# Side-chain substitutions in a minibinder against a Streptomyces sigma factor

The target was a sigma-70 family RNA polymerase sigma factor from Streptomyces, possibly a single domain of it. Its binding site was a largely hydrophobic surface of helices and loops, bordered by charged residues.

Target sequence: AALQDFIGALDTDLELVEDFHALAPLIAELDERDRQIIHMRFVEELTQAQIGERLGVSQMHVSRLLSRTLARLREGMLTTS

Starting minibinder, 73 residues: SPEERRIAASALFRIALVMYRESSEALRSGGLSPEERRDDERLARILQRALAALAELIEALEEEEEEERRRRQ

The two are predicted to dock like this:
């Protein structure tokens, strides 16, 4: 199942985590490819090289996409919390 | 299910940990403008609290999974 589906199951649990609760909706708002990369990296715990093999791109390309996605999540957390 | 919630909480913990380490490293390296430093300090505090809360949640969900397994026996 996709990470955003699992996050929905946590909604009431996350209400107790001040300021951090914003991360869940930010992940849900990512486009499909960015969510897939987050899921492969953090749910499936694949290395960036393994993600590159699955997506047909270089490990360095995966690194850049992941860094950009994490930077977007960081910015969202700072502006919403 | 407690299993699905634990998986999500664990993934969020790993995300928060990476972001926390990045902010901590940036603060330690010393190349930040005053605004960037304030942002990273704020984020580090948010993430530090989140990591603690997620660890507690993960432990609680593991206990729920164990109780659910016992009720099925």
């Amino acid at each position: 199942a996709a990470l955003q589906d699992f996050i929905g199951a946590l909604d009431t649990d996350l209400e107790l985590v001040e300021d951090f609760h914003a991360l869940a909706p930010l992940i849900a708002e990512l486009d499909e490819r960015d969510r897939q990369i987050i899921h492969m990296r953090f749910v499936e715990e694949l290395t960036q090289a393994q993600i590159g093999e699955r997506l047909g791109v270089s490990q360095m390309h995966v690194s850049r996409l992941l860094s950009r996605t994490l930077a977007r999540l960081r910015e969202g957390m700072l502006t919403t919390s | 299910s407690p299993e699905e919630r634990r998986i999500a909480a664990s993934a969020l913990f790993r995300i928060a940990l990476v972001m926390y380490r990045e902010s901590s490293e940036a603060l330690r390296s010393g190349g930040l403008s005053p605004e960037e430093r304030r942002d990273d300090e704020r984020l580090a505090r948010i993430l530090q609290r989140a990591l603690a809360a997620l660890a507690e949640l993960i432990e609680a969900l593991e206990e729920e999974e164990e109780e659910e397994r016992r009720r099925r026996q």

Binder helix 1 lay against target F6, L10, F20, F42 and L73, and helix 2 against target F20, M77 and L78. Salt bridges joined binder R5, R14, D40 and R49 to target D13, E45, R74 and D19, respectively.

All structures and outcomes were computed predictions, not measurements. Each mutant was built from and compared with the best design so far, called the reference. Substitutions always refer to the binder.

## Mutant 1: R14→H, V18→Y, A50→F

In helix 1, R14 paired with target E45 and hydrogen-bonded to the backbone of target F42, a residue V18 also touched. A50, in helix 2, met target F20. Under these substitutions, predicted affinity fell sharply. Y18 and F50 reached target L70 and L23, respectively, but H14 lost the arginine's polar bonds, which probably outweighed the added packing.

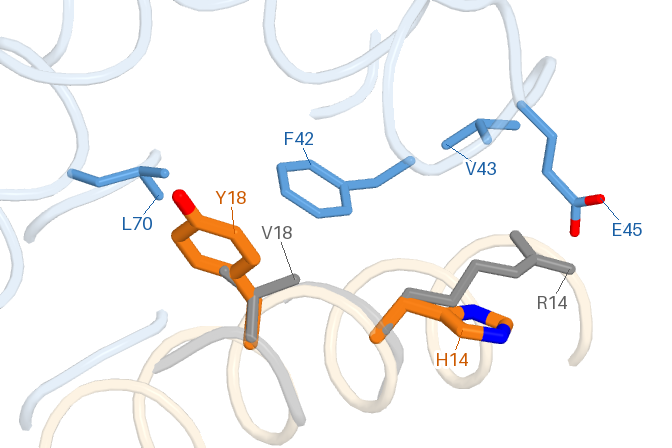
R14→H and V18→Y, with old side chains gray, new ones orange, and target F42, V43, E45 and L70 blue. Here and below, any dashes link polar atoms that lie close in one sampled model; the text counts only contacts that most of the models share.

## Mutant 2: A9→L, A11→L, E36→P

A11 sat against target F42 and V43, while A9 and E36 grazed target L10 and R74. When these changes were introduced, the modelled complex was far weaker, and the binder could not be placed reliably. Leucine may have crowded position 11, or proline may have disturbed helix 2.

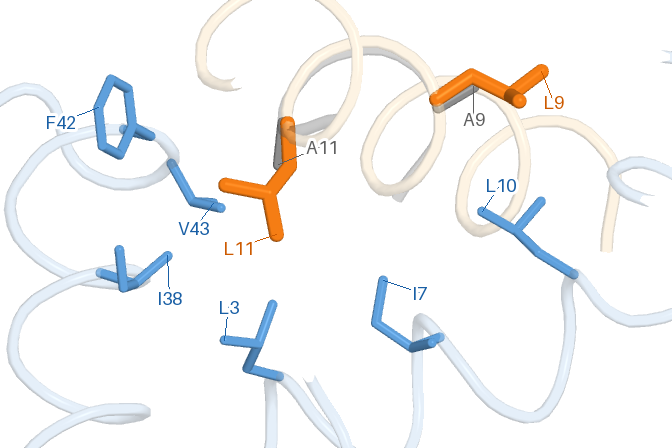
A11→L and A9→L with target L10, I38, F42 and V43.

## Mutant 3: E36→D, I46→W, A53→I

Along helix 2, E36 brushed target R74, I46 contacted target D19, and A53 met target V17. This mutant was predicted to bind more loosely than the reference. W46 lay against target M77 and S81, while binder A16 and L47 left target F20, suggesting that the bulky ring rearranged nearby packing.

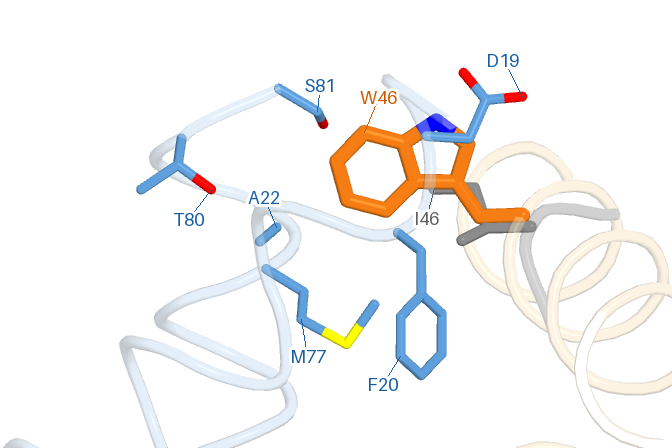
I46→W with target D19, F20, M77 and S81.

## Mutant 4: A8→W, R14→K, R42→W

A8 rested on target F6 and L10, R14 held target F42 and E45, and R42 hydrogen-bonded to target L78 and S81. The computed interaction suffered. W8 reached target A2, H39 and V43, and K14 kept the salt bridge, but the hydrogen bonds to target F42, L78 and S81 disappeared, a plausible cost.

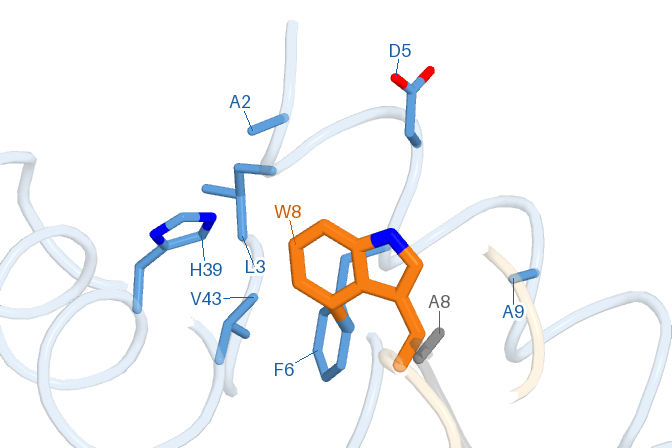
A8→W with target A2, F6, H39 and V43.

## Mutant 5: E4→A, R14→N, A50→S

E4 had no stable partner, R14 bridged to target E45, and A50 touched target F20. The mutant was expected to bind less strongly than the reference. S50 retained its contact, but the short, neutral N14 merely leaned on target F42. Losing the arginine's polar bonds probably contributed.

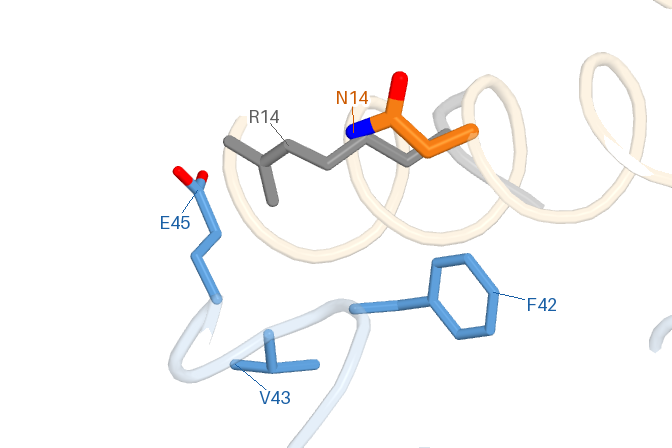
R14→N with target F42, V43 and E45.

## Mutant 6: A8→G, A16→L, A53→I

A8 contacted target F6 and L10, A16 target F20, and A53 target V17. By prediction, this mutant bound less avidly than the reference. I53 kept its partner, but G8 and L16 made only glancing contacts. Glycine removes a methyl group and favors helices less than alanine, either of which could have mattered.

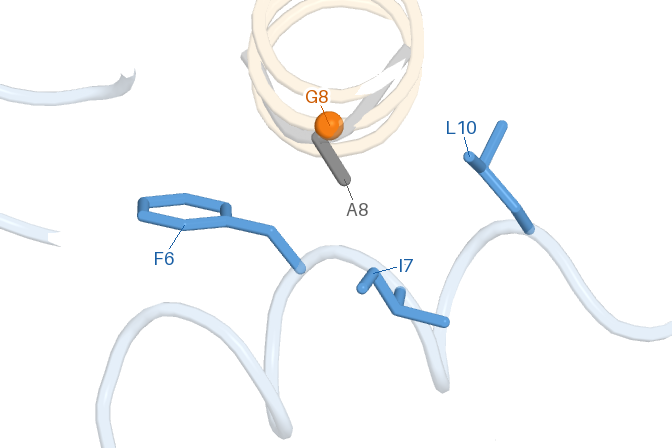
A8→G with target F6, I7 and L10.

## Mutant 7: I7→K, M19→H, E36→F

M19, in helix 1, lay against target L73 and R74; I7 skimmed target F6 and V43, and E36 target R74. Under these changes, computed affinity dropped steeply, and no dependable binding geometry emerged. Rigid, polar histidine may have been a poor replacement for flexible methionine.

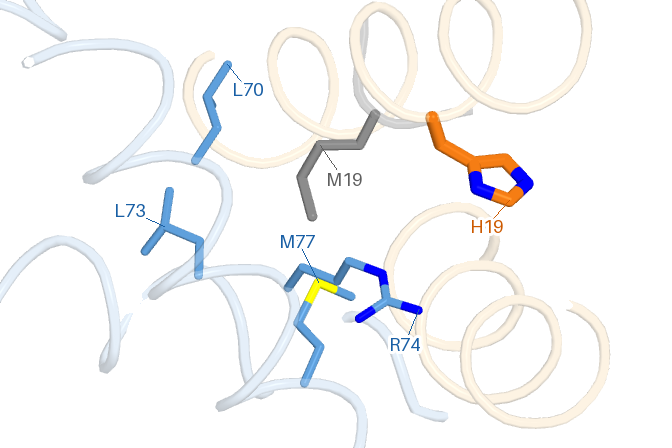
M19→H, overlaid on the earlier pose, with target L70, L73, R74 and M77.

## Mutant 8: I15→V, I46→L, A50→H

I15, in helix 1, touched target F42, while I46 and A50 met target D19 and F20. With these substitutions, the predicted complex was tighter, and this mutant replaced the starting design as the reference.

V15 contacted target L23 as well as F42, H50 met target A22 and M77, and L46 grazed that methionine. Binder L12 gained target A24, and binder L47 moved from target F20 to M77. The smaller valine may have let helix 1 settle while histidine filled space beside helix 2, although no substitution was tested alone.

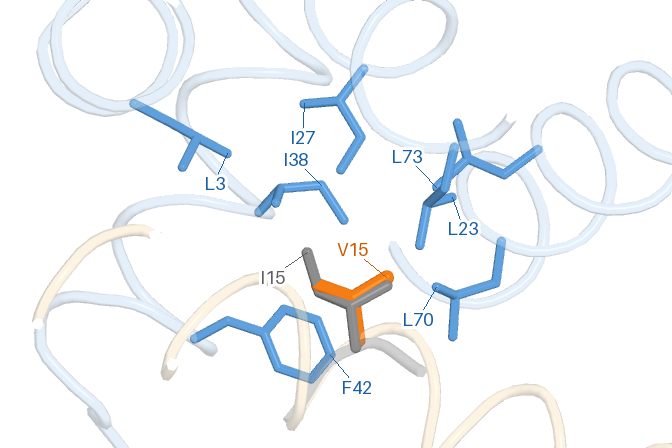
I15→V with target L23, I27, I38 and F42.

## Mutant 9: A9→H, M19→L, A53→Y

M19 contacted target L73 and R74, while A9 and A53 lightly touched target L10 and V17. Predicted binding was about on par with the reference, which was retained. H9 hydrogen-bonded to target D13, L19 moved to target L70, and Y53 met target V17 and F20. Losses elsewhere, including binder L43 against target L78, may have offset these gains.

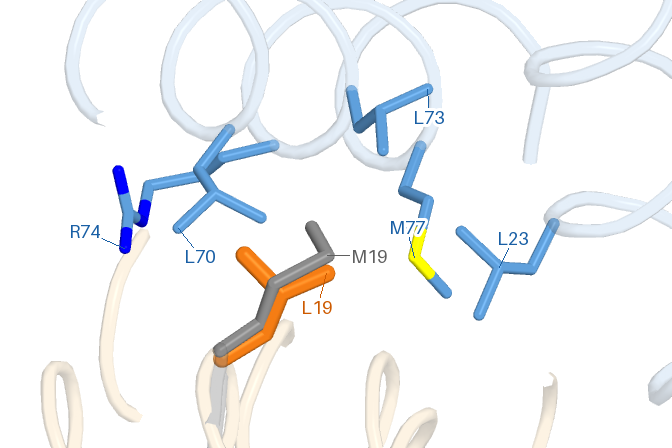
M19→L with target L70, L73 and R74.

## Mutant 10: S10→T, H50→A, A53→F

H50 lay against target A22 and M77, A53 brushed target V17, and S10 had no lasting contact. The modelled interaction suffered. F53 settled on target V17, but A50 only skimmed target F20 and T10 remained unengaged, suggesting that the histidine had supplied useful packing.

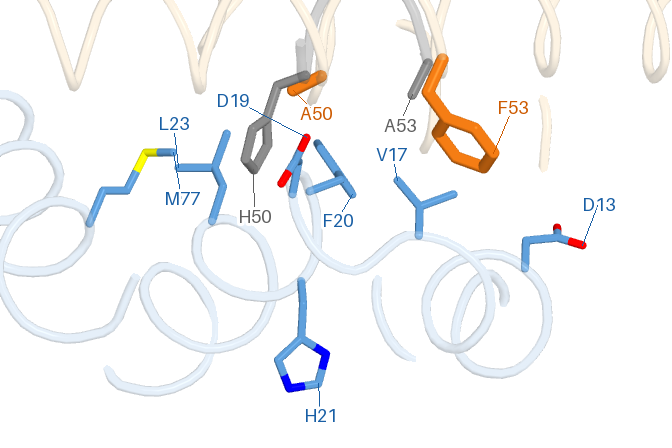
H50→A and A53→F with target V17, F20 and M77.

## Mutant 11: V15→I, L46→I, H50→V

V15 met target L23 and F42, L46 grazed target M77, and H50 contacted target A22 and M77. This mutant was computed to bind less strongly than the reference. I15 exchanged target L23 for I38, V50 lay on target D19 and F20, and binder L12 lost target A24. Restoring both original isoleucines while removing the histidine apparently undid the earlier repacking.

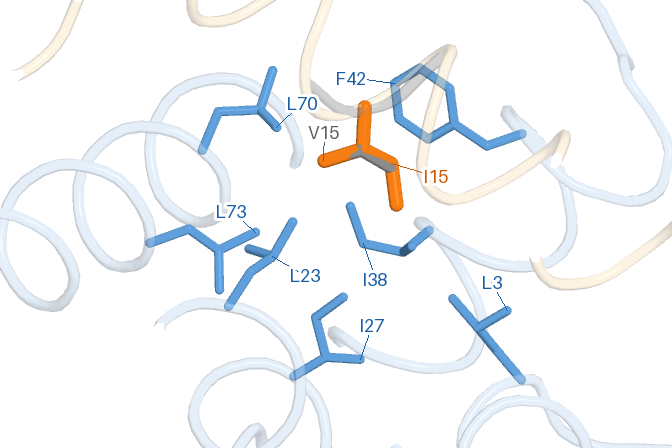
V15→I with target L23, I38 and F42.

## Mutant 12: L12→K, R14→Y, L54→M

L12 sat against target I7 and A24, R14 bonded to target F42 and E45, and L54 lacked a regular partner. The mutant was expected to bind far less avidly than the reference, and its placement was uncertain. A charge in hydrophobic surroundings and the removal of the arginine were both plausible causes.

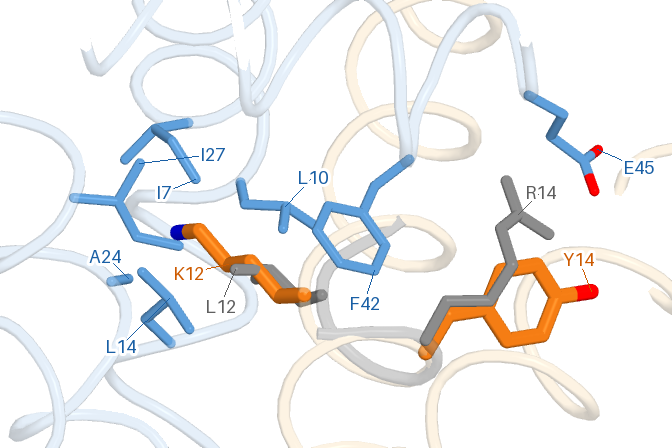
R14→Y and L12→K, overlaid on the earlier pose, with target I7, A24, F42 and E45.

## Mutant 13: R5→P, D39→N, L43→M

R5 touched target A9 and paired with target D13. In helix 2, D39 met target L78, and L43 target R74, M77 and L78. Under these substitutions, predicted affinity hardly moved, and the reference stood. N39 and M43 preserved their contacts, whereas P5 lost the salt bridge, which therefore seemed dispensable here.

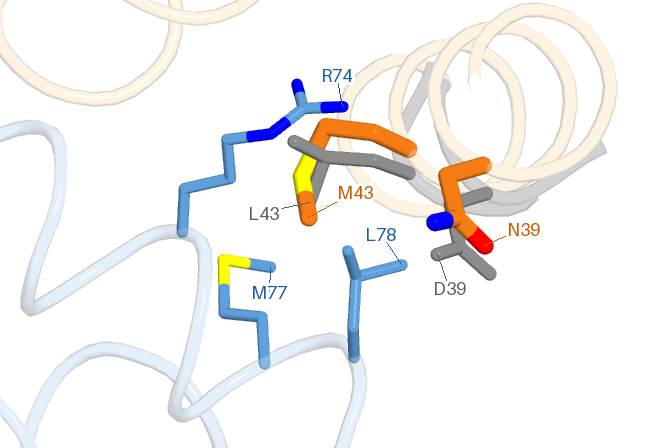
L43→M and D39→N with target R74, M77 and L78.

## Mutant 14: R5→S, V15→I, V18→A

R5 paired with target D13, V15 touched target L23, and both valines met target F42. With these replacements, the computed complex was weaker. S5 lost the salt bridge, while A18 contacted target F42 and L70. I15 again traded target L23 for I38 as binder L12 left target A24, hinting that its extra carbon altered how helix 1 sat.

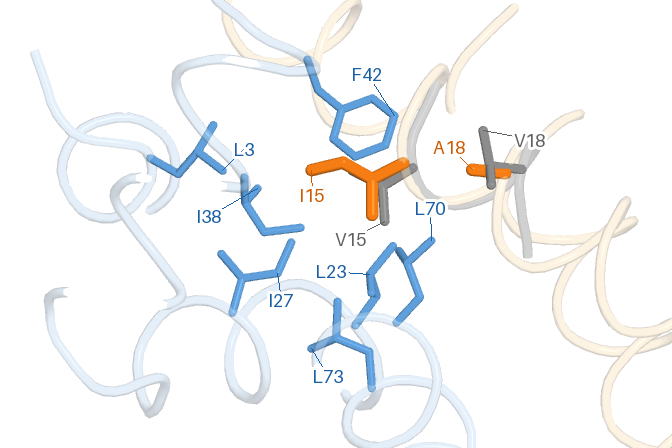
V15→I and V18→A with target L23, I38, F42 and L70.

## Mutant 15: V15→I, D39→E, L43→K

V15 contacted target L23 and F42, D39 target L78, and L43 target R74, M77 and L78. Binding was predicted to be far looser than for the reference. The binder shifted: I15 kept the valine's partners, but E39 disengaged and K43 retained only target L78. Lysine probably suited neither this hydrophobic patch nor the positive charge of target R74.

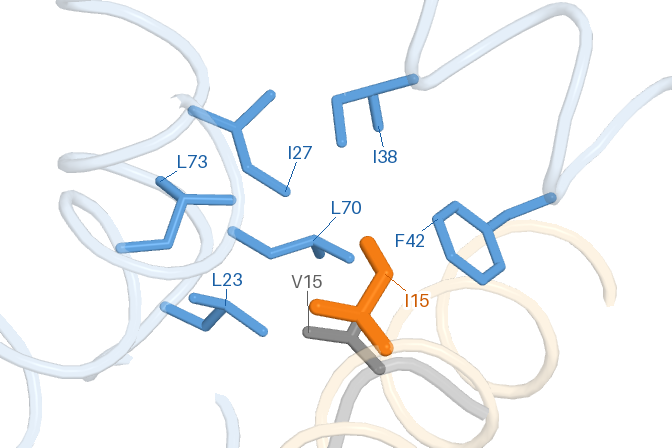
V15→I, with the old binder overlaid on the new pose, beside target L23, I38 and F42.

## Mutant 16: A11→F, R14→Y, L54→M

A11 faced target F42 and V43, R14 held target F42 and E45, and L54 had no consistent contact. The predicted interaction suffered greatly. F11 reached target L3, I27, I38 and H39, but Y14 only brushed target F42 and V43. The added hydrophobic contact apparently could not replace the polar bonds, and may itself have crowded the site.

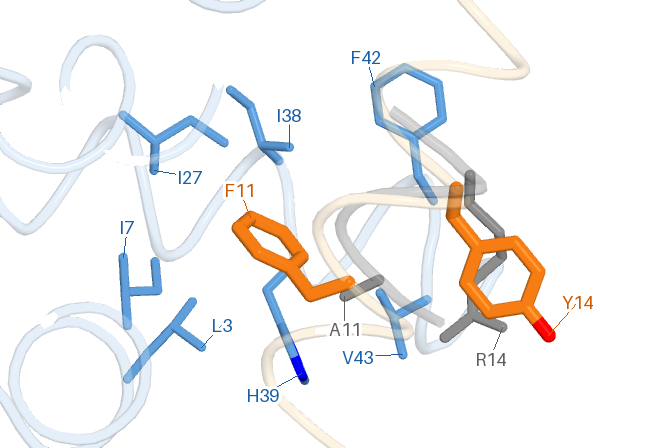
A11→F and R14→Y with target L3, I27, I38, F42 and V43.

## Mutant 17: P34→E, L43→M, A53→Y

In helix 2, P34 made no persistent contact, L43 lay against target R74, M77 and L78, and A53 grazed target V17. The mutant was predicted to bind more strongly than the reference and took its place.

M43 kept the same partners, Y53 skimmed target D13 and L14, and E34 remained unengaged. Binder S23 gained a hydrogen bond to target R74, but the contacts otherwise explained little. L43→M and A53→Y had each appeared in a neutral mutant, so their combination, or an effect of P34→E on the helix, may have been responsible.

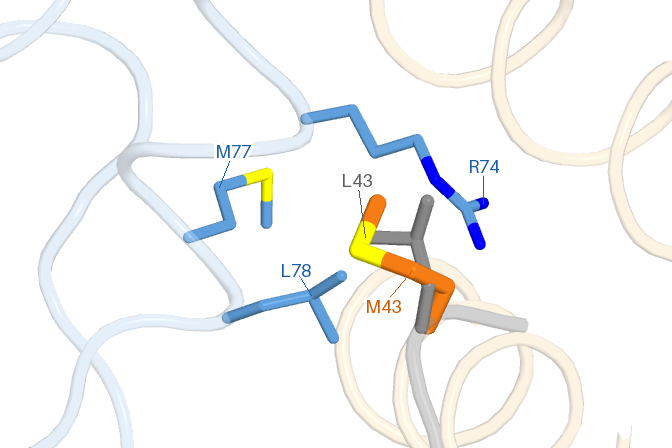
L43→M with target R74, M77 and L78.

## Mutant 18: R14→F, M43→V, H50→W

R14 bonded to target F42 and E45, M43 met target R74, M77 and L78, and H50 now rested on target F20 and L23. This mutant was expected to bind far less avidly than the reference, and it yielded no trustworthy arrangement. Phenylalanine cannot make the arginine's polar bonds, and the size changes in helix 2 may have compounded that loss.

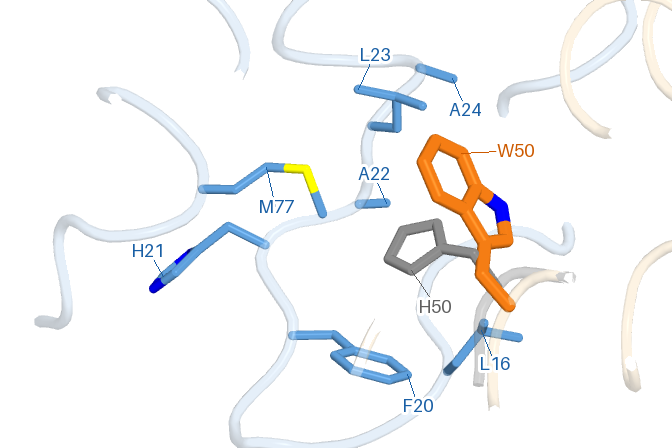
H50→W, overlaid on the earlier pose, with target F20, A22, L23 and M77.

## The final design and the target's preferences

Mutant 17 was the best design overall, carrying I15→V, P34→E, L43→M, I46→L, A50→H and A53→Y. Its interface was modelled with confidence, and it was predicted to bind more tightly than the starting design.

Final sequence: SPEERRIAASALFRVALVMYRESSEALRSGGLSEEERRDDERMARLLQRHLAYLAELIEALEEEEEEERRRRQ

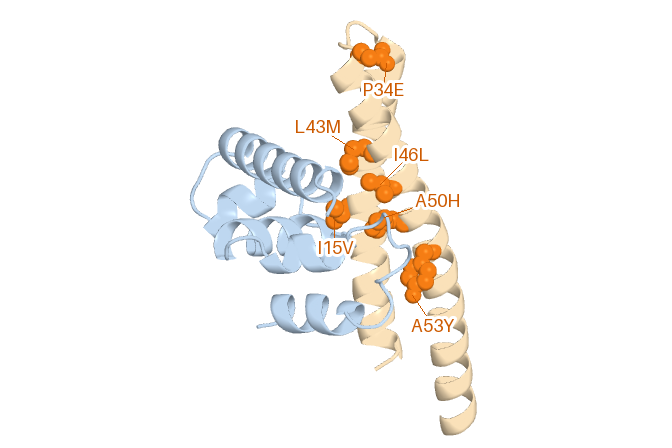
The final complex, with the target pale blue, the binder pale orange and side chains differing from the start as orange spheres.

Because substitutions came in groups, preferences at single positions remained inferences. On helix 1, the predictions favored arginine at position 14, which engaged both target E45 and the backbone of target F42; every mutant lacking it fared worse, even with lysine. They also favored alanines at 8 and 11 against target F6, L10, F42 and V43, leucine at 12 and valine rather than isoleucine at 15 beside target L23, and methionine or perhaps leucine at 19.

On helix 2, they favored methionine or leucine at 43 against target R74, M77 and L78, leucines at 46 and 47 beside target M77, and histidine at 50 against target F20 and L23. Binder S23 and D40 supplied polar partners for target R74. The predictions argued against lysine at 12 or 43, bulky residues at 11, and trading polar bonds for larger aromatic surfaces.